The target, a bacterial antibiotic biosynthesis monooxygenase: MTITRRTAATTLVALAALPLATRAQTGKHKKEASPMYGLIGKMRAHPGQRDALIAILLEGTAAMPGCLSYGIAKDKLDADALWITETWVDQDSHKASLSLPAVQAAIAKGRPLIAGFGERFETEPVGGHATMSKKSA

The starting design, an 88-residue helical minibinder: ESLTAMTLRMMVNMARNGTGSVSAYIEYLAMILVGVEQGEIDDADQMIEDLEATKEALEGQEHVSDDEQDVIDDLEDAIERVRRKAAQ

Predicted complex (target, then binder):
């Protein structure tokens, strides 16, 4: 049975989506300009594992079609916590990212380092300036 | 408590409180299915109860979208997988 792939695959990488695994949908009606899709989430690594978890996640999410931004930040108060802020051209692109082999590999590798999940917020991005590298900004 | 059990608890709470979205259910359930396939089954009876509660909460809505129906179908599959794994 192959129904697991219709809209999405199973993945931890929609990681704000790590509370968080999923599949994507298919368009069923006339395609219109879909709103952008945003996700803001918090997760906790096991003590001492946050940097390793961040590295795995950044590697697995470096090339995701339809992703406009994917930022990982350390929580300033909880040394085990990290935040992920994502923006996508549409929700279908986010769902489809969960089937990407690199994303699935990051999930498999990162899953043992995850101690738990926190807040998860879906948003509708409307624009803004996004720079995640000191070199290019 | 395993990541699967933790994720399932988050999903049930979201369903119970009426704060879920289709994307959240899809994401949580996919995580749960990965854990079940890997044998992360802390308490099979409790897991089945929680999966059924989530399914019932979605089914009890005045309108169930096509995407929500897909989630319901996946919840049924997850219940069957837990039962199968627990019987081994």
């Amino acid at each position: 049975m192959t129904i697991t792939r219709r809209t999405a695959a199973t993945t931890l990488v929609a990681l704000a989506a790590l509370p968080l695994a999923t599949r994507a949908q298919t368009g069923k009606h006339k395609k219109e300009a879909s709103p952008m899709y945003g996700l803001i989430g918090k997760m906790r690594a096991h003590p001492g594992q946050r940097d390793a978890l961040i590295a795995i996640l950044l590697e697995g999410t470096a090339a995701m079609p339809g992703c406009l931004s994917y930022g990982i930040a350390k929580d300033k108060l909880d040394a085990d916590a990290l935040w992920i802020t994502e923006t996508w051209v549409d929700q279908d692109s986010h769902k489809a990212s969960l089937s990407l082999p690199a994303v699935q590999a990051a999930i498999a590798k990162g899953r043992p380092l995850i101690a738990g999940f926190g807040e998860r917020f879906e948003t509708e991005p409307v624009g803004g300036h996004a720079t995640m590298s000191k070199k290019s900004a | 408590e395993s990541l699967t059990a933790m994720t399932l608890r988050m999903m049930v709470n979201m369903a119970r409180n009426g704060t879920g979205s289709v994307s959240a259910y899809i994401e949580y359930l996919a995580m749960i299915l990965v854990g079940v396939e890997q044998g992360e089954i802390d308490d099979a009876d409790q897991m089945i109860e929680d999966l059924e509660a989530t399914k019932e909460a979605l089914e009890g809505q005045e309108h169930v979208s096509d995407d929500e129906q897909d989630v319901i179908d996946d919840l049924e599959d997850a219940i069957e997988r837990v039962r199968r794994k627990a019987a081994q």

The binder approached the target mainly through its first two helices. Helix 1 lay against a largely nonpolar stretch of the target, from Ile114 to Phe117, beside Arg111. Helix 2 shared that patch and also faced a more polar one, formed by the target's helical Gln91 and His94 and its strand residues Arg120 and Glu122. All structures and outcomes here were computed rather than measured, so experiments might show something different.

## Design 1: T4N

Thr4, in the binder's first helix, made a hydrogen bond to target Arg111. With T4N on the binder, predicted binding went up sharply versus the start.

Asn4 kept that bond, but the binder shifted, bringing its Ile26 against target Leu98 and its Val34 against target Ile107 and Ala108. Asparagine's longer reach may have let helix 2 settle onto these nonpolar residues without giving up the arginine. This design became the parent, the best so far and the base for further replacements.

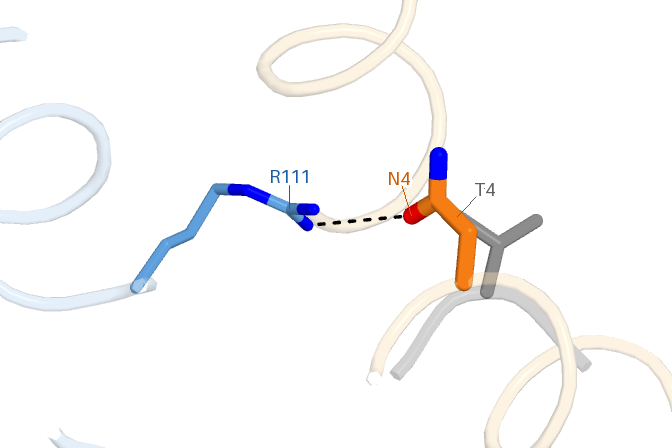
T4N beside target Arg111, with the old side chain in gray, the new one in orange and the target in blue. Only one of the repeated predictions is pictured each time, with dashes for its possible hydrogen bonds; the description keeps to bonds found in a majority of the models.

## Design 2: A30E

The binder's Ala30, in helix 2, only grazed target Leu20. As far as binding the target goes, A30E was predicted to be strongly detrimental.

The binder could no longer be placed with confidence, leaving no new contacts to interpret. A long, charged glutamate probably suited these nonpolar surroundings much less than a methyl group did.

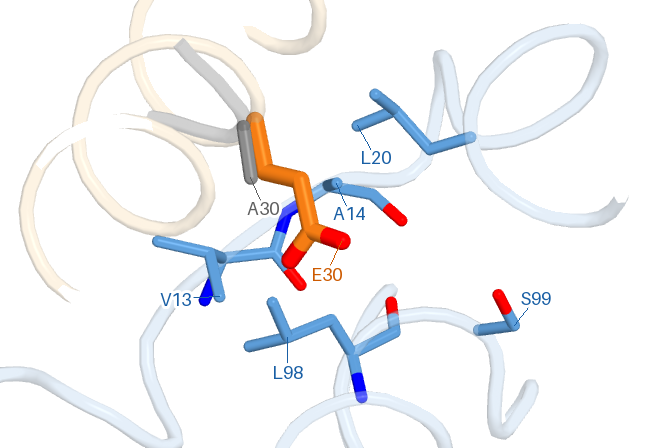
A30E laid onto the parent's pose, near target Leu20, Leu98 and Ser99.

## Design 3: S23K

Near the start of binder helix 2, Ser23 lightly touched target Tyr37, Gln91, His94, Arg120 and Glu122. After S23K, predicted binding deteriorated badly versus the parent.

No reliable complex emerged. Lysine might in principle have paired with target Glu122, but it was probably too long for so enclosed a spot, and it would have brought positive charge toward target Arg120.

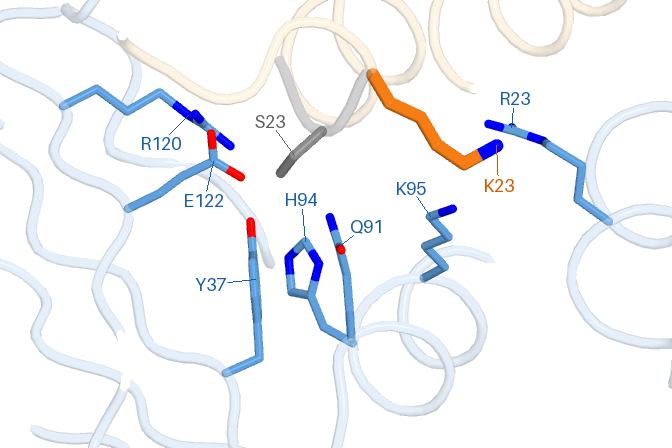
S23K laid onto the parent's pose, among target Tyr37, Gln91, His94, Arg120 and Glu122.

## Design 4: S21W

Ser21, in the binder loop leading into helix 2, hydrogen-bonded to target Glu122. Putting S21W on the binder sent predicted binding far below the parent's.

The binding arrangement became uncertain. Tryptophan replaced a small hydroxyl-bearing side chain with a large double ring, which likely could neither fit there nor reproduce the polar contact.

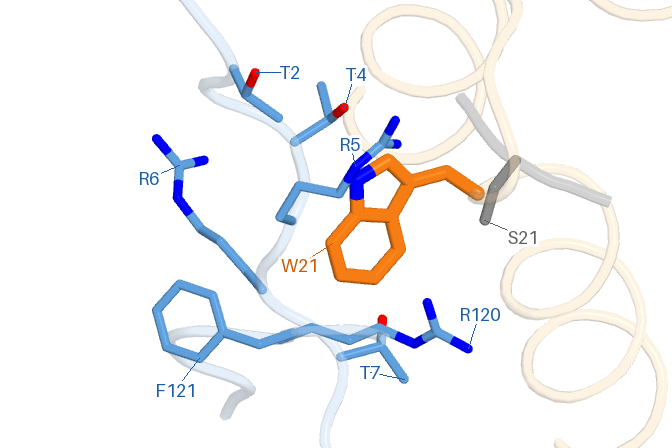
S21W laid onto the parent's pose, with target Arg5, Arg6, Arg120 and Phe121.

## Design 5: G35E

Gly35, late in binder helix 2, made only glancing contact with target Arg111. For binding the target, G35E was computed to be highly detrimental.

A glutamate near an arginine can form a salt bridge, but this design had no dependable pose at all. Glycine's lack of a side chain may have been what let the helix approach closely.

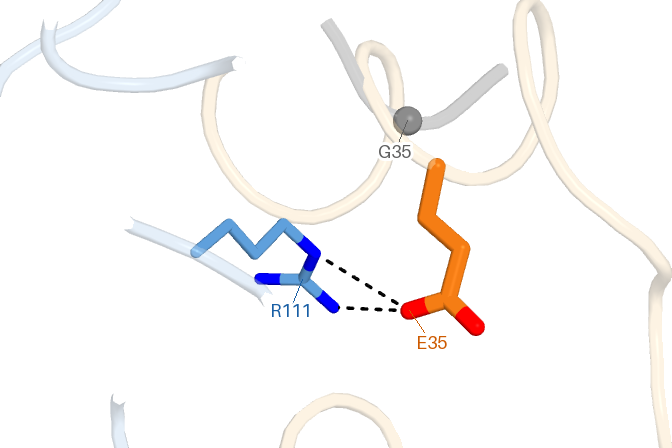
G35E beside target Arg111.

## Design 6: G35K

The same binder glycine, at the edge of target Arg111, next became lysine. With G35K, modelled binding deteriorated steeply versus the parent.

Again the binder's position was unresolved. Repulsion from the arginine could have contributed, but since both charges fared poorly here, a shortage of room was the simpler explanation.

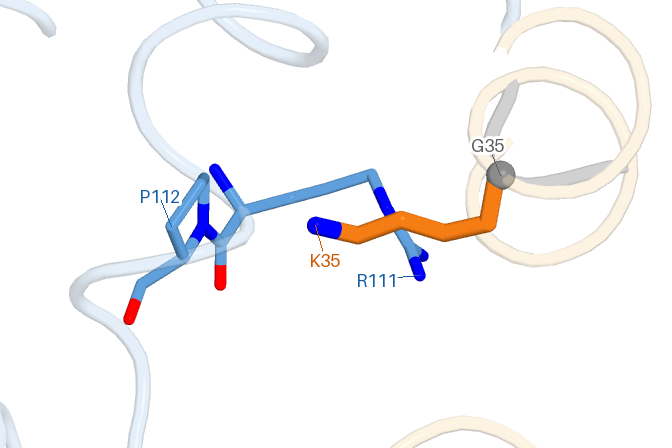
G35K laid onto the parent's pose, near target Arg111 and Pro112.

## Design 7: M31E

Met31, midway along binder helix 2, nestled against target Ile107, Arg111 and Phe117, with a backbone hydrogen bond to that arginine. M31E on the binder brought predicted binding down heavily versus the parent.

No trustworthy pose remained. Methionine's flexible, oily side chain suits a surface built from isoleucine and phenylalanine, whereas burying a carboxylate there would likely have cost more than the nearby arginine could repay.

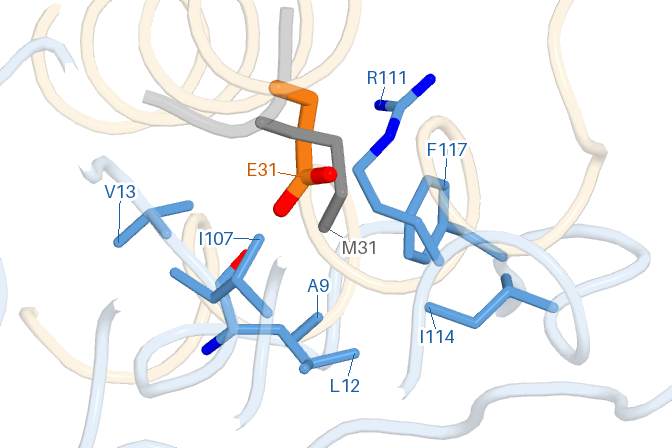
M31E laid onto the parent's pose, among target Ile107, Arg111, Ile114 and Phe117.

## Design 8: S21D

Binder Ser21, the hydrogen-bond partner of target Glu122, was replaced with aspartate. As far as predicted binding went, S21D was neutral, and the parent was kept.

In a shifted pose, Asp21 formed a salt bridge with target Arg120, and binder Ala24 gained contact with the same arginine. However, Asp21 also lay against the negative charge of target Glu122. Attraction and repulsion may have roughly cancelled.

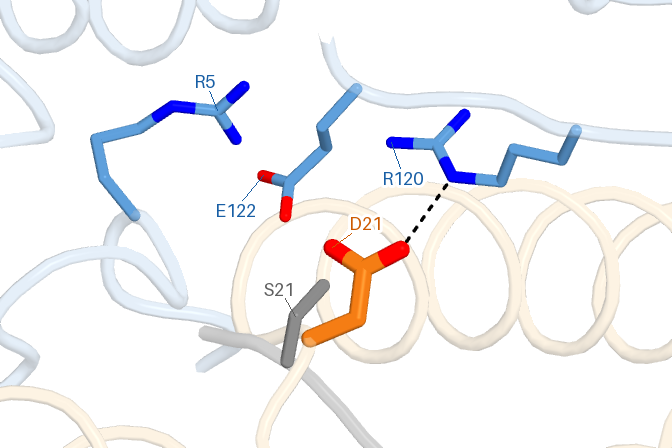
S21D with target Arg5, Arg120 and Glu122.

## Design 9: Q38K

Gln38, toward the end of binder helix 2, brushed target Ala108. Following Q38K, computed binding deteriorated greatly versus the parent.

Lys38 made a hydrogen bond to the backbone of that alanine, and the binder moved. These contacts did not explain the loss, a reminder that an added hydrogen bond need not improve a design.

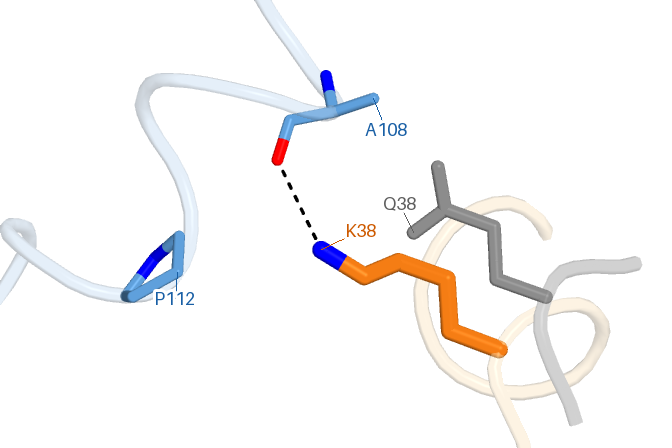
Q38K near target Ala108 and Pro112.

## Design 10: S23Y

Binder Ser23, loosely ringed by target Tyr37, Gln91, His94, Arg120 and Glu122, became tyrosine. In terms of binding the target, S23Y was predicted to be severely detrimental.

The complex could not be modelled confidently, even though tyrosine retained a hydroxyl. Together with the lysine result, this suggested that the position needed a small side chain.

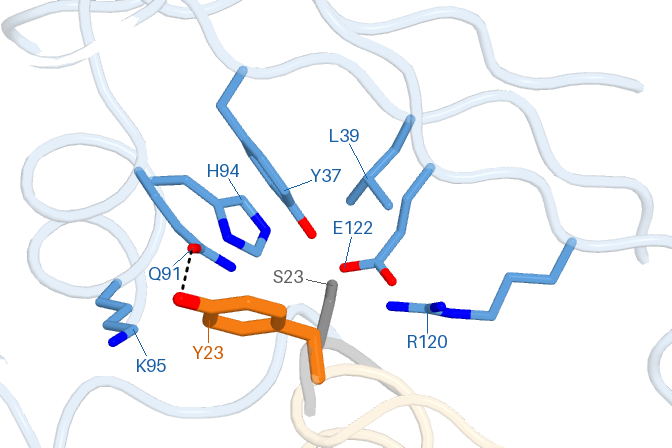
S23Y among target Tyr37, Gln91, His94, Arg120 and Glu122.

## Design 11: I26D

Ile26, in binder helix 2, rested against target Arg23, Lys95 and Leu98. With I26D on the binder, predicted binding rose far above the parent's.

Asp26 kept only the contact with target Lys95, and the pose shifted. Binder Ser21 moved its hydrogen bond from target Glu122 to Arg120, while binder Ser23 gained a hydrogen bond to Glu122 and a backbone one to Arg120. The salt bridge from binder Asp67 to target Lys95 was lost.

A negative side chain plausibly suited the neighboring lysine, although the two formed no salt bridge, and the rearranged hydrogen bonds may have mattered as much. I26D joined T4N in the new parent.

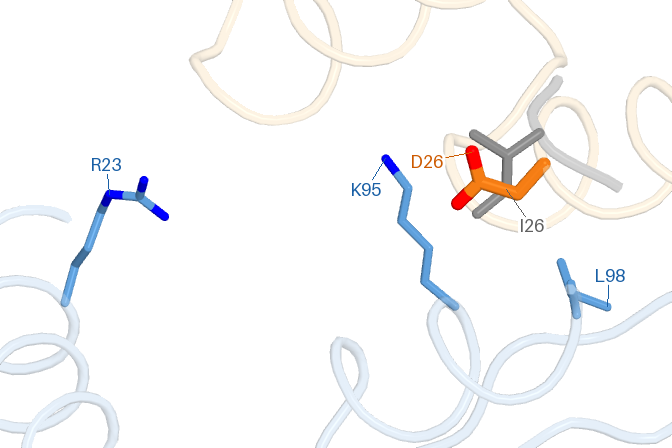
I26D with target Arg23, Lys95 and Leu98.

## Design 12: I32V

Ile32, in binder helix 2, only just reached target Arg111. After I32V, predicted binding held steady versus the parent.

Valine, one carbon smaller, made the same faint contact, so the extra carbon apparently did little at the interface. The replacement was not carried forward.

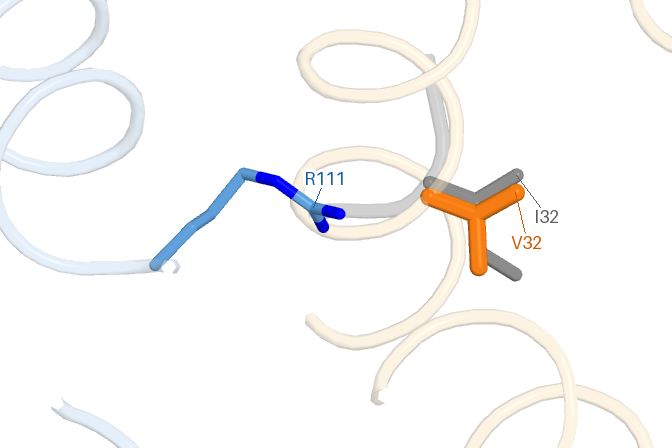
I32V beside target Arg111.

## Design 13: E27I

Glu27, in binder helix 2, formed a salt bridge with target Arg120, hydrogen-bonded to His94 and leaned on His94 and Leu98. It also sat near the like charge of target Glu86. E27I on the binder drove predicted binding far down versus the parent.

The design had no convincing pose. Isoleucine removed any repulsion from the target glutamate, but losing the salt bridge and hydrogen bond probably outweighed that relief.

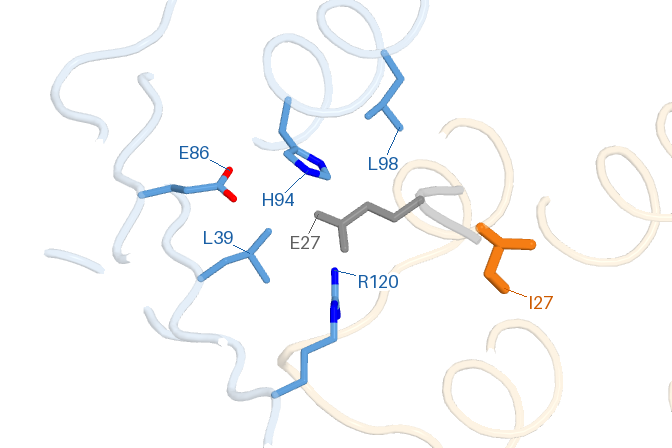
E27I laid onto the parent's pose, among target Glu86, His94, Leu98 and Arg120.

## Design 14: A24K

Ala24, early in binder helix 2, sat against target Arg120. As for binding the target, A24K was predicted to be very detrimental.

Lys24 still lay against the arginine. Binder Ser21 regained its hydrogen bond to target Glu122, but binder Ser23 lost its backbone bond to target Arg120. A long, positive side chain beside that arginine likely disturbed the surrounding polar network.

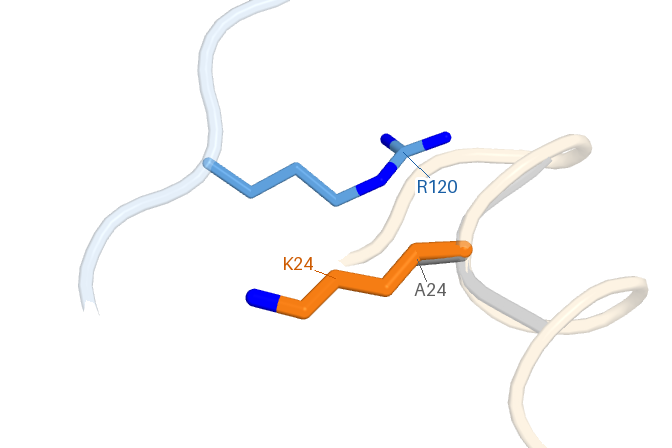
A24K beside target Arg120, with the parent laid onto the new pose.

## Design 15: E76Q

Glu76, in binder helix 4, had no lasting contact with the target. With E76Q, modelled binding stayed level with the parent's.

Gln76 found no partner either, so the charge at this position seemed unimportant to the interface. The parent kept its glutamate.

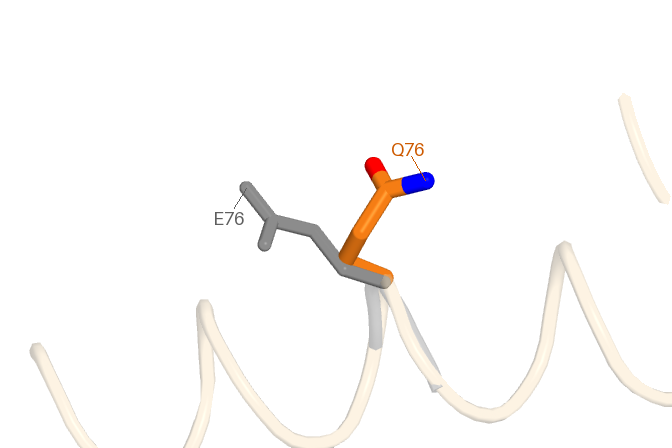
E76Q with the parent laid onto the new pose and no target residue close enough to draw.

## Design 16: E27L

Binder Glu27, the partner of target His94 and Arg120, was this time replaced with leucine. E27L on the binder left predicted binding far lower than the parent's.

Once more, no pose could be trusted. Leucine generally suits helices better than isoleucine does, so their shared result pointed toward the missing carboxylate as the cause.

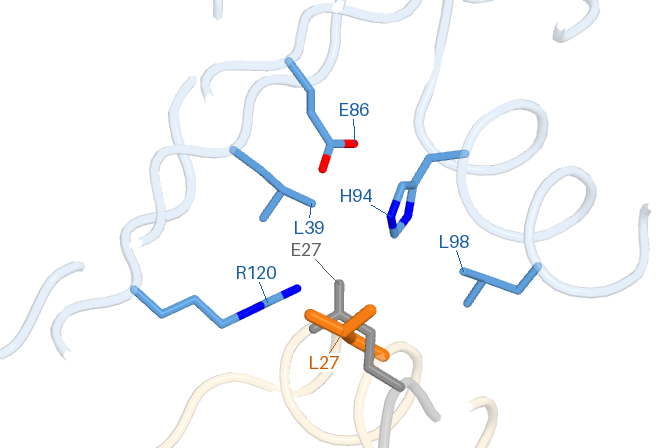
E27L among target Glu86, His94, Leu98 and Arg120.

## Design 17: E52Q

Glu52, in binder helix 3, did not consistently touch the target. Where binding was concerned, E52Q was predicted to be neutral.

Gln52 also stayed out of the interface. Elsewhere, binder Gln38 settled against target Ala108 with no evident benefit, and the parent was unchanged.

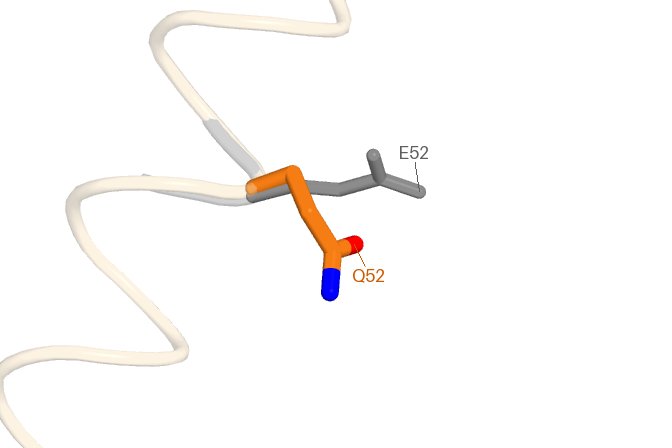
E52Q, with no target residue near enough to show.

## Design 18: I32T

Binder Ile32, on the fringe of target Arg111, became the smaller, polar threonine. Following I32T, computed binding held steady versus the parent.

Thr32 still skimmed the arginine. Binder Met6 gained contact with target Phe117, while binder Met31 lost its packing against target Arg111 and Ile114. As with valine, the position seemed tolerant because it was peripheral. Isoleucine was retained.

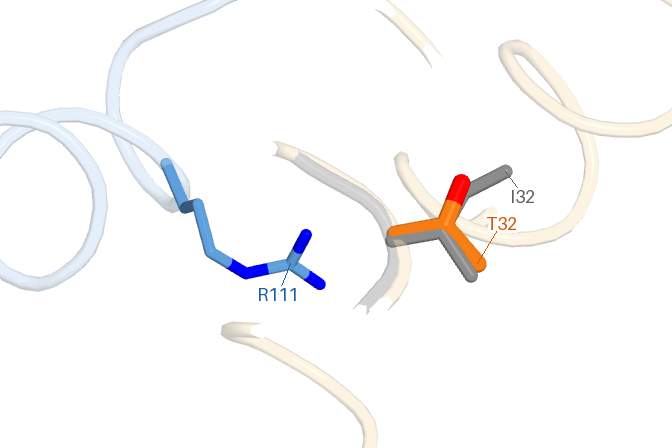
I32T beside target Arg111, with the parent laid onto the new pose.

## Design 19: T7L

Thr7, in binder helix 1, made slight contact with target Phe117. With T7L on the binder, predicted binding went up versus the parent, and the replacement was kept.

Leu7 packed against the phenylalanine, as binder Met6 now did too. Binder Tyr28 lost its contact with that residue, and binder Met31 no longer pressed against target Arg111 and Ile114. The same methionine changes had accompanied the neutral I32T, so the likelier source of the gain was leucine itself, a larger nonpolar partner for an aromatic ring and a better helix former than threonine.

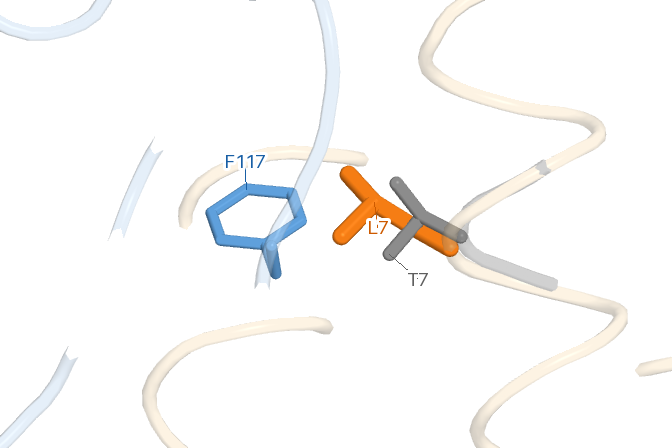
T7L beside target Phe117.

## What this target wants

The best design overall carried T4N, I26D and T7L. It was predicted to bind far better than the start, and its interface was modelled with confidence.

Its sequence: ESLNAMLLRMMVNMARNGTGSVSAYDEYLAMILVGVEQGEIDDADQMIEDLEATKEALEGQEHVSDDEQDVIDDLEDAIERVRRKAAQ

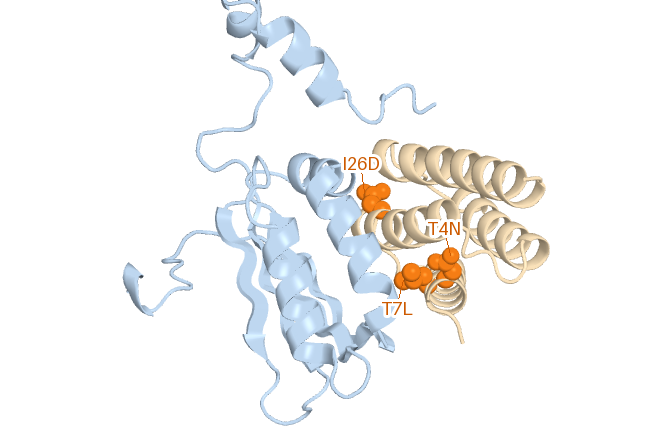
The whole final complex, with the target in pale blue, the binder in pale orange and the side chains changed by T4N, T7L and I26D as orange spheres.

The predictions favored nonpolar cover for target Phe117, supplied by binder Leu3, Met6, Leu7, Met10 and Met31. Alongside it, binder Val34 met target Ile107 and Ala108, and the small Ala30 met target Leu98. Target Arg111 had polar partners in binder Asn4, which was preferred over threonine, and Glu40. Of these, the roles of Leu3, Met6, Met10, Val34 and Glu40 rested on modelled contacts alone, since none was replaced.

On the polar side, the predictions favored glutamate at binder position 27 to engage target His94 and Arg120, and aspartate over isoleucine at position 26, beside target Lys95. That lysine also formed a salt bridge with binder Asp74 in the final design. Around target Arg120 and Glu122, small binder residues did best: serine or aspartate at 21, serine at 23 and alanine at 24.

The predictions argued against bulk at binder positions 21 and 23, long charged side chains at 24, 30 and 35, glutamate at 31, lysine at 38 and nonpolar replacements at 27. Modest changes at the peripheral position 32, or away from the interface at 52 and 76, left predicted binding about where it was.